# Shaping a minibinder against 15-hydroxyprostaglandin dehydrogenase

We begin with a 68-residue minibinder that lays one strand and two helices against its target, 15-hydroxyprostaglandin dehydrogenase [NAD(+)] from Entelegynae spiders.

Target sequence: MDFSGKVALITGGAQGIGRAYANALLDIGMKVCVSDILEDKVKEFKDSLPAIHKDNVIFHKCDVSSLTDFKRAFKRVISEFGRIDMLINNAGVFDEKNYMKCIEVNFIAVVNGTLLAFEHMDINKNGHGGYVINTASEAG

Starting binder: MARKLKKVINVFGVDQNKREVLRYLIELAEEAIALLEELGPDDPEGKKLLRKLKRRAREFREDLEAER

Predicted structure:
């Protein structure tokens, strides 16, 4: 379909698969907010951007395990691009020594992000509809 | 077992798939509950997180029943 001009928020978007999602969405004409806590990876991503995409992407530092931070990311997207049409819950932590953080980021943040997307995309609440894409990790 | 979560892409149209999203959120919460119970938290923060997850799963199940 025609996604040109549509707006996406991608968590964990500064590297790996998240960066690949961001570049792919930019390539089809979307505007993208790359949200990540990894400032060094954000810098690397910024340095790699083609000039054609630079006006269509913003970067916003967000710890998705913080509901307050996640709400700020949504507000930033609305402030910069005027709408939100897609959330990609991609941020993940795979550190067995810190299982609490894994649950907070891989599960709770996905729940919170999905519910925030409902709030901002709901047509009955002045939204335009949209999509939530959830990535989950499973050993095996 | 050093089990890590498998990447699975689930795409939801927010206004069209509310029941499907709720089912997914329940599944996600139940997976986190099962993992945390397997680990057997002895500390207050782990136990608090387990109670929180169980409460959220129950709330989602209630929302799903109301959504018809």
């Amino acid at each position: 379909m025609d996604f040109s001009g549509k707006v996406a928020l991608i968590t964990g978007g500064a590297q790996g698969i998240g960066r690949a999602y961001a570049n792919a969405l930019l390539d089809i004409g979307m505007k993208v907010c790359v949200s990540d806590i990894l400032e060094d990876k954000v810098k690397e991503f910024k340095d790699s951007l083609p000039a054609i995409h630079k006006d269509n992407v913003i970067f916003h530092k967000c710890d998705v395990s913080s509901l307050t931070d996640f709400k700020r990311a949504f507000k930033r997207v609305i402030s910069e691009f005027g709408r939100i049409d897609m959330l990609i819950n991609n941020a993940g932590v795979f550190d067995e020594k810190n299982y609490m953080k894994c649950i907070e980021v891989n599960f709770i943040a996905v729940v919170n992000g999905t519910l925030l997307a409902f709030e901002h995309m709901d047509i009955n609440k002045n939204g335009h509809g949209g999509y939530v894409i959830n990535t989950a990790s499973e050993a095996g | 077992m050093a089990r890590k979560l498998k990447k699975v892409i689930n795409v939801f149209g927010v206004d069209q798939n509310k029941r499907e999203v709720l089912r997914y959120l329940i599944e996600l919460a139940e997976e986190a509950i099962a993992l945390l119970e397997e680990l057997g938290p002895d500390d207050p923060e782990g136990k608090k997180l387990l109670r929180k997850l169980k409460r959220r799963a129950r709330e989602f199940r209630e929302d799903l029943e109301a959504e018809r």

The binder's strand pairs, backbone to backbone, with the target between Gly130 and Ala136. Its helices cover a largely hydrophobic helical surface running from target Tyr99 to Phe118. Every structure here is a model, so take each effect on binding as a prediction, not a measurement.

All mutations are in the binder, and each round starts from the best design so far.

## Round 1: p.Leu25Val

Leu25, in the first helix, rests against target Val111 and Thr114. With the starting design as our comparison, the predicted outcome for valine is a gain, and we carry it forward.

Valine keeps those neighbors and adds target Leu115. A shorter side chain perhaps lets the two helices sit more snugly together.

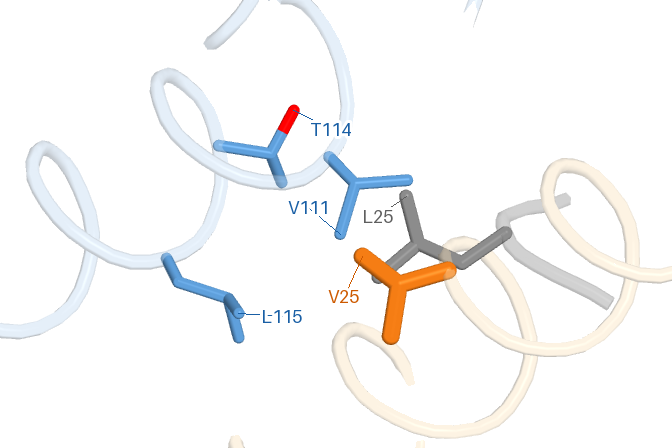
Here is p.Leu25Val beside target Val111, Thr114 and Leu115, with the old side chain gray, the new one orange and target residues blue. In every panel, a dashed line is a polar contact in that particular model; the discussion ignores those that don't recur across predictions.

## Round 2: p.Gln16Gly

Gln16 sits in the loop after the strand, with no lasting hold on the target. Which way does glycine send predicted binding? Sharply upward, so it stays.

Gly16 only brushes target Phe118 and Asp122 through Asn124, while binder Asp15 regains contact with target Ile123. Glycine can adopt backbone angles that strain other residues, which probably helps this loop settle.

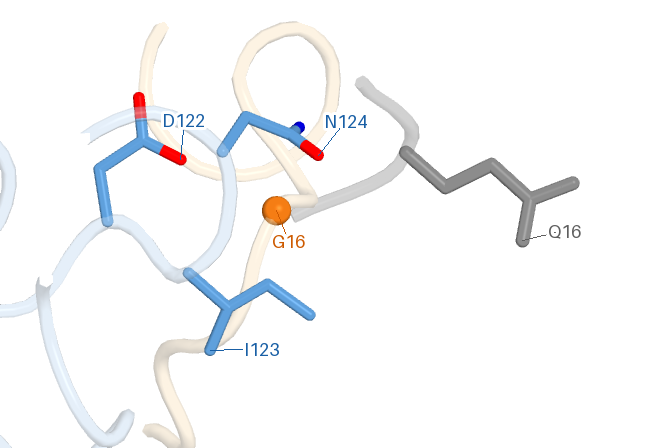
We see p.Gln16Gly near target Asp122, Ile123 and Asn124, with the old binder laid onto the new pose.

## Round 3: p.Val11Ala/p.Val14Gln/p.Glu31Leu

On the strand, Val11 touches target Ile133, while Val14 meets Phe118 and Met121 and hydrogen-bonds through its backbone to Gly130. Glu31, in the first helix, lies against target Phe107. Introducing these mutations greatly lowers predicted affinity, and we discard them.

Leu31 still reaches Phe107, but Ala11 and Gln14 hardly engage the target. The strand slips out of register, with binder Phe12 pairing with target Gly130 instead of Val132. Losing the valines may unseat it, though we cannot separate the mutations.

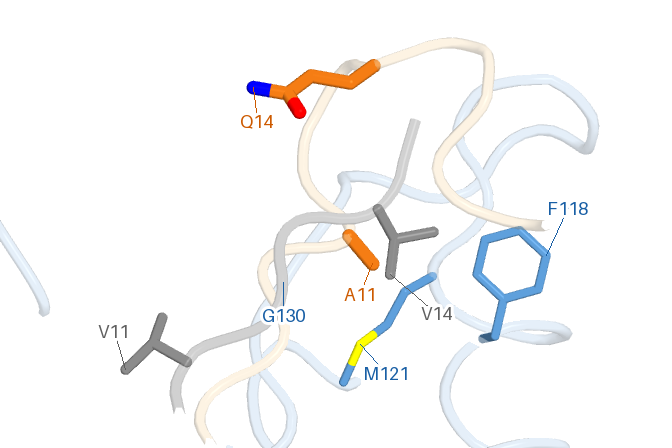
The old binder is laid onto the new pose to show p.Val14Gln and p.Val11Ala with target Phe118, Met121 and Gly130.

## Round 4: p.Val14Ile/p.Glu31Gln/p.Ala32Gly

Again we start with Val14 against target Phe118 and Met121, and Glu31 against Phe107. Ala32, in the first helix, touches target Ile103 and Phe107. Against the best design so far, the modeled result is a gain, and we keep all three mutations.

Ile14 retains valine's contacts and extends to target Ala117 and Val132. Gln31 stays on Phe107, Gly32 makes only faint contact, and binder Leu35 picks up target Ile103. Fuller packing at position 14 is a plausible reason, but the credit belongs to the set.

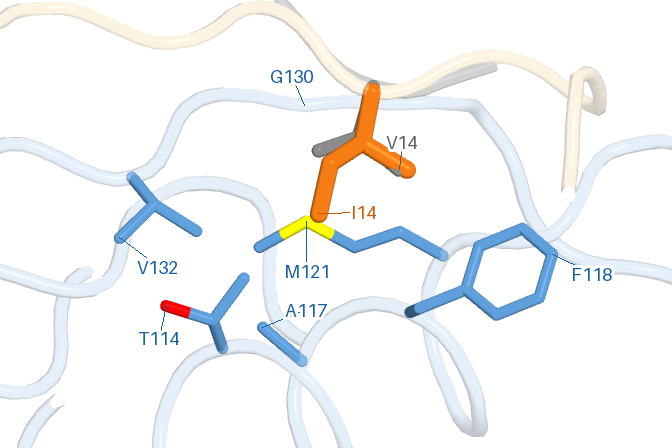
This view shows p.Val14Ile among target Thr114, Ala117, Phe118, Met121, Gly130 and Val132.

## Round 5: p.Asn10Ser

Asn10, on the strand, shares a backbone hydrogen bond with target Asn134. With serine there, predicted binding moves neither way, so we keep asparagine.

Serine preserves that pairing and adds a hydrogen bond to Asn134. Meanwhile, binder Lys6 and Val8 lose target Glu138, and Lys7 finds new partners. These changes may simply cancel.

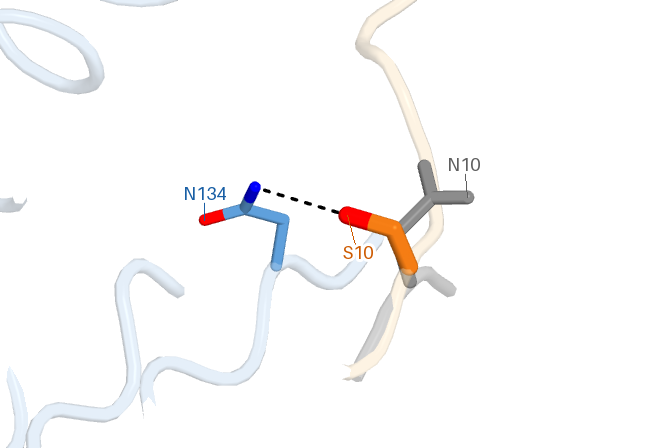
Here p.Asn10Ser appears next to target Asn134.

## Round 6: p.Ile14Leu

Ile14 nestles among target Ala117, Phe118, Met121 and Val132. Introducing its isomer, leucine, cuts predicted affinity steeply, and isoleucine stays.

Leucine reaches the same residues and keeps the Gly130 bond, so its contacts alone don't explain the drop. Next door, however, binder Asp15 loses its backbone bond to target Ile123. Valine and isoleucine both branch at the beta carbon, which favors strands, and that shape may matter here.

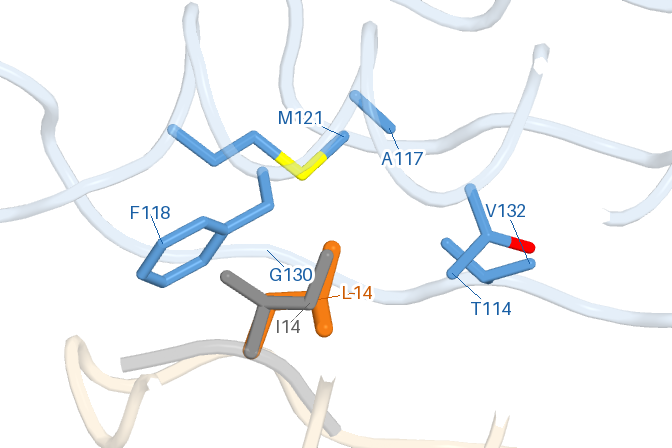
We see p.Ile14Leu surrounded by target Thr114, Ala117, Phe118, Met121, Gly130 and Val132.

## Round 7: p.Ile14Tyr

Now an aromatic ring replaces Ile14 in that same pocket beside target Phe118. Compared with the best design so far, the computed outcome is a heavy loss, and we drop it.

Tyrosine keeps Phe118, touches target Gly129 and hydrogen-bonds to Asp122, but abandons Ala117, Met121 and Val132. The following loop also loses its bonds to target Ile123 and Asn124. The ring is probably too bulky for the pocket.

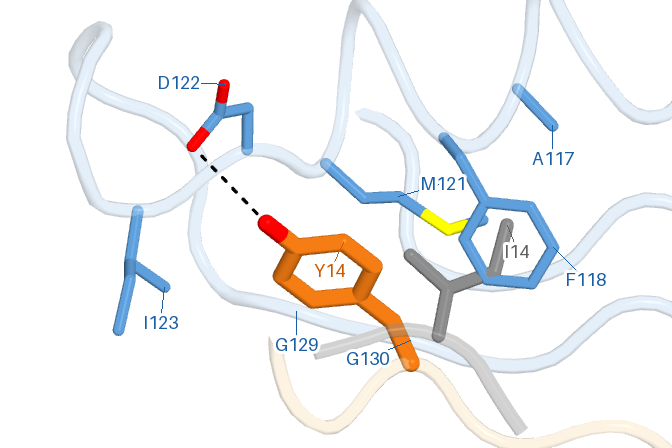
This is p.Ile14Tyr with target Ala117, Phe118, Met121, Asp122, Ile123, Gly129 and Gly130.

## Round 8: p.Asn10Ser/p.Asp43Glu/p.Glu45Gly

Asn10 pairs with target Asn134. Asp43, in the loop between the helices, hydrogen-bonds to target Tyr99, and Glu45, in the second helix, leans on Met100. The predicted direction for binding is flat, and none of these is kept.

Ser10 adds its hydrogen bond again. The longer Glu43 keeps the Tyr99 bond and also lies against that residue, while Gly45 nearly lets go of Met100. Either these changes matter little or they offset one another.

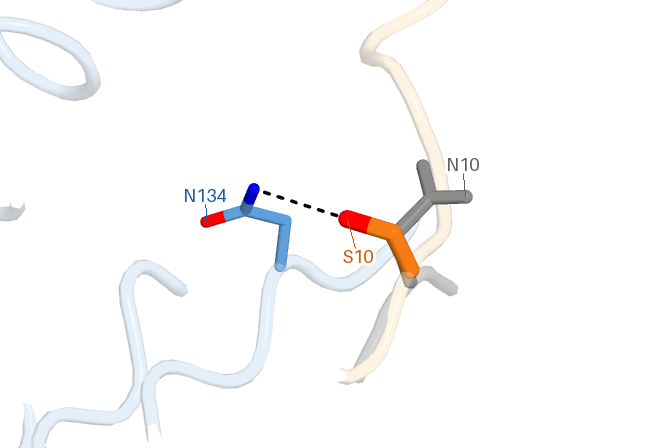
From this set, p.Asn10Ser is drawn with target Asn134.

## Round 9: p.Leu5Phe

Leu5, in the loop before the strand, touches target Ser137. Introducing phenylalanine leaves expected affinity about where it was, so leucine remains.

The ring reaches target Phe94, Glu96 and Ala139 instead, while binder Val8 loses Glu138. This end of the binder seems able to trade contacts with little consequence.

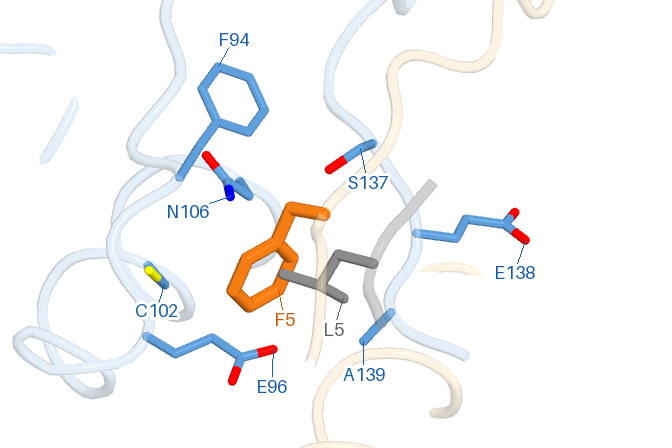
Here is p.Leu5Phe among target Phe94, Glu96, Cys102, Asn106 and Ser137 through Ala139.

## Round 10: p.Ile9Pro

Ile9, on the strand, only grazes target Tyr21 and Ile133 through Thr135. Against the best design so far, proline is predicted to be a wash, and we leave it behind.

Pro9 just skims target Asn134, and the preceding residues lose contacts with Ser137 and Glu138. Proline lacks a backbone hydrogen to donate, but Ile9 makes no steady backbone bond to the target, which may explain the tolerance.

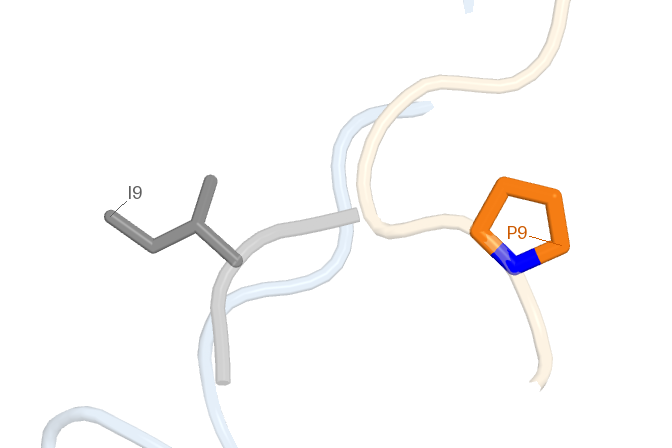
With the old binder laid onto the new pose, p.Ile9Pro has no target residue close enough to draw.

## Round 11: p.Arg3Leu/p.Ile14Ser/p.Arg56Thr

Arg3, near the binder's start, touches target Gly140. Ile14 fills its pocket beside target Phe118, and Arg56, in the second helix, hydrogen-bonds to target Asn112. Predicted binding heads far downward, and we reject the set.

Leu3 makes a backbone hydrogen bond to target Ser137, but Ser14 leaves the pocket and Thr56 has no stable partner. The binder moves, and its strand changes register. A small polar residue at position 14 is the likely suspect, though it isn't tested alone.

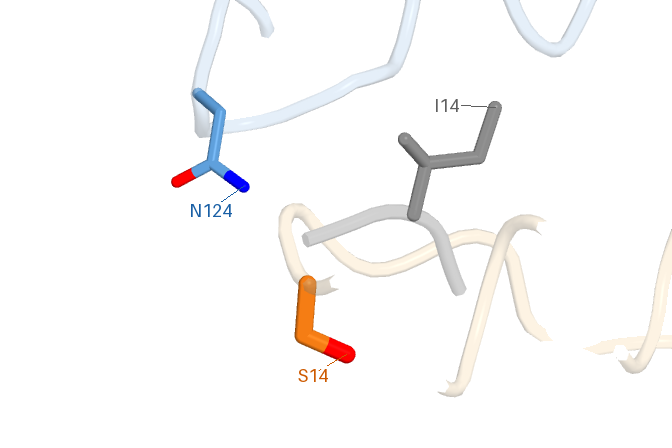
We see p.Ile14Ser near target Asn124, with the old binder laid onto the new pose.

## Round 12: p.Val8Lys/p.Ile9Pro/p.Val25Leu

On the strand, Val8 touches target Glu138 and Ile9 makes only light contact. Val25 sits against target Val111, Thr114 and Leu115. Introducing these mutations lowers modeled affinity, so we don't keep them.

Lys8 finds no regular partner, Pro9 settles against target Thr135 and Ala136, and Leu25 has the same neighbors as valine. Round 1 suggests that restoring leucine contributes, but the contacts don't show why.

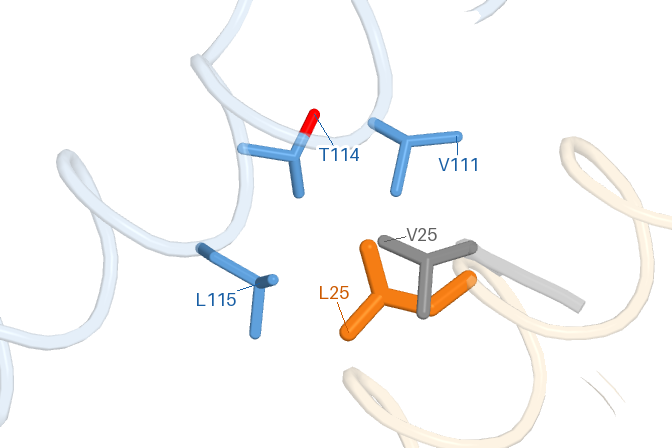
This view shows p.Val25Leu against target Val111, Thr114 and Leu115.

## Round 13: p.Ile14Gly/p.Val21Tyr/p.Gly32Leu

Ile14 and the first helix's Val21 both touch target Phe118, while Gly32 sits lightly by Ile103 and Phe107. Relative to the best design so far, the predicted outcome is a large loss, and the set goes.

The binder takes a different pose. Tyr21 hydrogen-bonds to target Thr114 and touches Leu115 and Phe118, and Leu32 presses against Ile103 and Phe107. Gly14, however, holds nothing. Emptying its pocket could explain the loss, as could the added bulk along the helix.

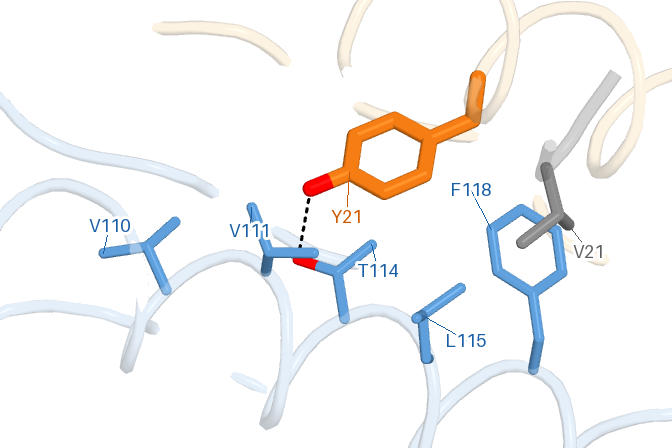
Here p.Val21Tyr faces target Val110, Val111, Thr114, Leu115 and Phe118.

## Round 14: p.Phe12Leu

Phe12, on the strand, pairs through its backbone with target Val132. With leucine, predicted binding shows no clear direction, and phenylalanine stays.

Leucine makes the same bond. This position seems to contribute mainly its backbone, so the ring appears dispensable.

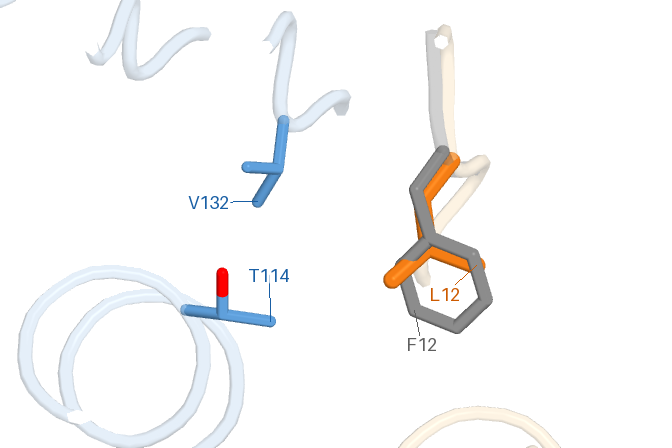
We see p.Phe12Leu beside target Thr114 and Val132.

## Round 15: p.Val8Lys

Val8 lies against target Glu138, and this time it changes alone. Introducing lysine keeps computed affinity roughly level, so we stay with valine.

Lysine keeps the contact and forms a salt bridge with Glu138. Water competes for such charges, which may be why the bridge adds so little.

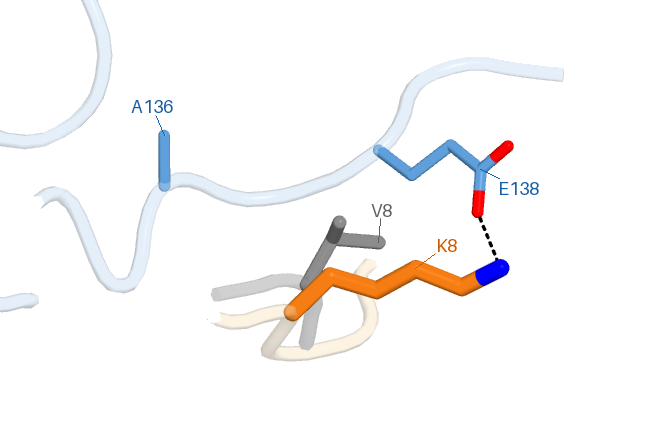
This is p.Val8Lys with target Ala136 and Glu138.

## Round 16: p.Gly46Val

Gly46, in the second helix, just grazes target Tyr99 and Met100. For valine, compared with the best design so far, the predicted outcome is a loss, and glycine remains.

Valine makes firmer contact with both, but binder Leu39 and Asp43 lose Tyr99, and Glu45 loses Met100. The added side chain probably acts as a wedge.

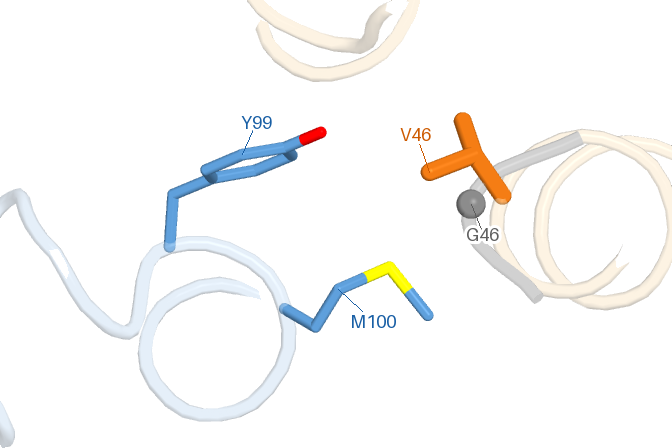
Here is p.Gly46Val against target Tyr99 and Met100.

## What this target wants

The best design overall comes from round 4 and carries p.Val14Ile/p.Gln16Gly/p.Leu25Val/p.Glu31Gln/p.Ala32Gly. It has a confidently modeled interface and is predicted to bind far better than the start.

Final binder: MARKLKKVINVFGIDGNKREVLRYVIELAEQGIALLEELGPDDPEGKKLLRKLKRRAREFREDLEAER

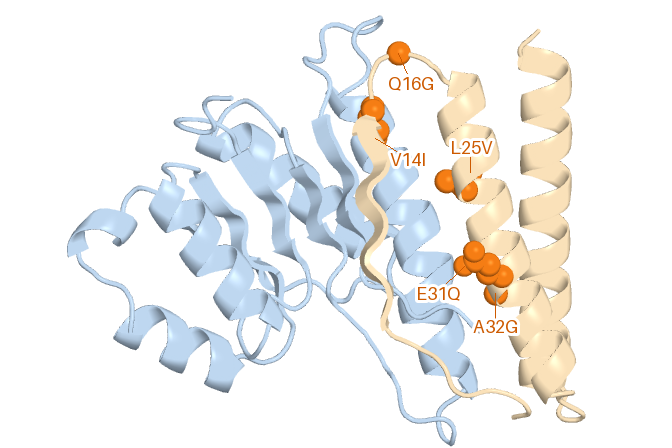
The whole final complex shows the target in pale blue, the binder in pale orange and the side chains that differ from the start as orange spheres.

The predictions favor a strand held in register, with binder positions 10, 12 and 14 pairing with target Asn134, Val132 and Gly130. At position 14 they favor a beta-branched hydrophobic side chain, isoleucine in our best design, tucked among target Ala117, Phe118, Met121 and Val132. They also favor glycine at 16 for the loop and compact valine at 25.

Around these, hydrophobic binder residues such as Val21, Leu28, Leu35, Leu36, Leu49 and Phe60 cover the target's helical face, though we never vary them singly. The substitutions at positions 5, 8, 9, 10 and 12, taken alone, make little predicted difference.

The predictions argue against leucine or tyrosine at 14, probably against tiny or polar residues there too, and against replacing Gly46 with a bulkier residue such as valine. A new contact is of little use if it displaces the ones around it.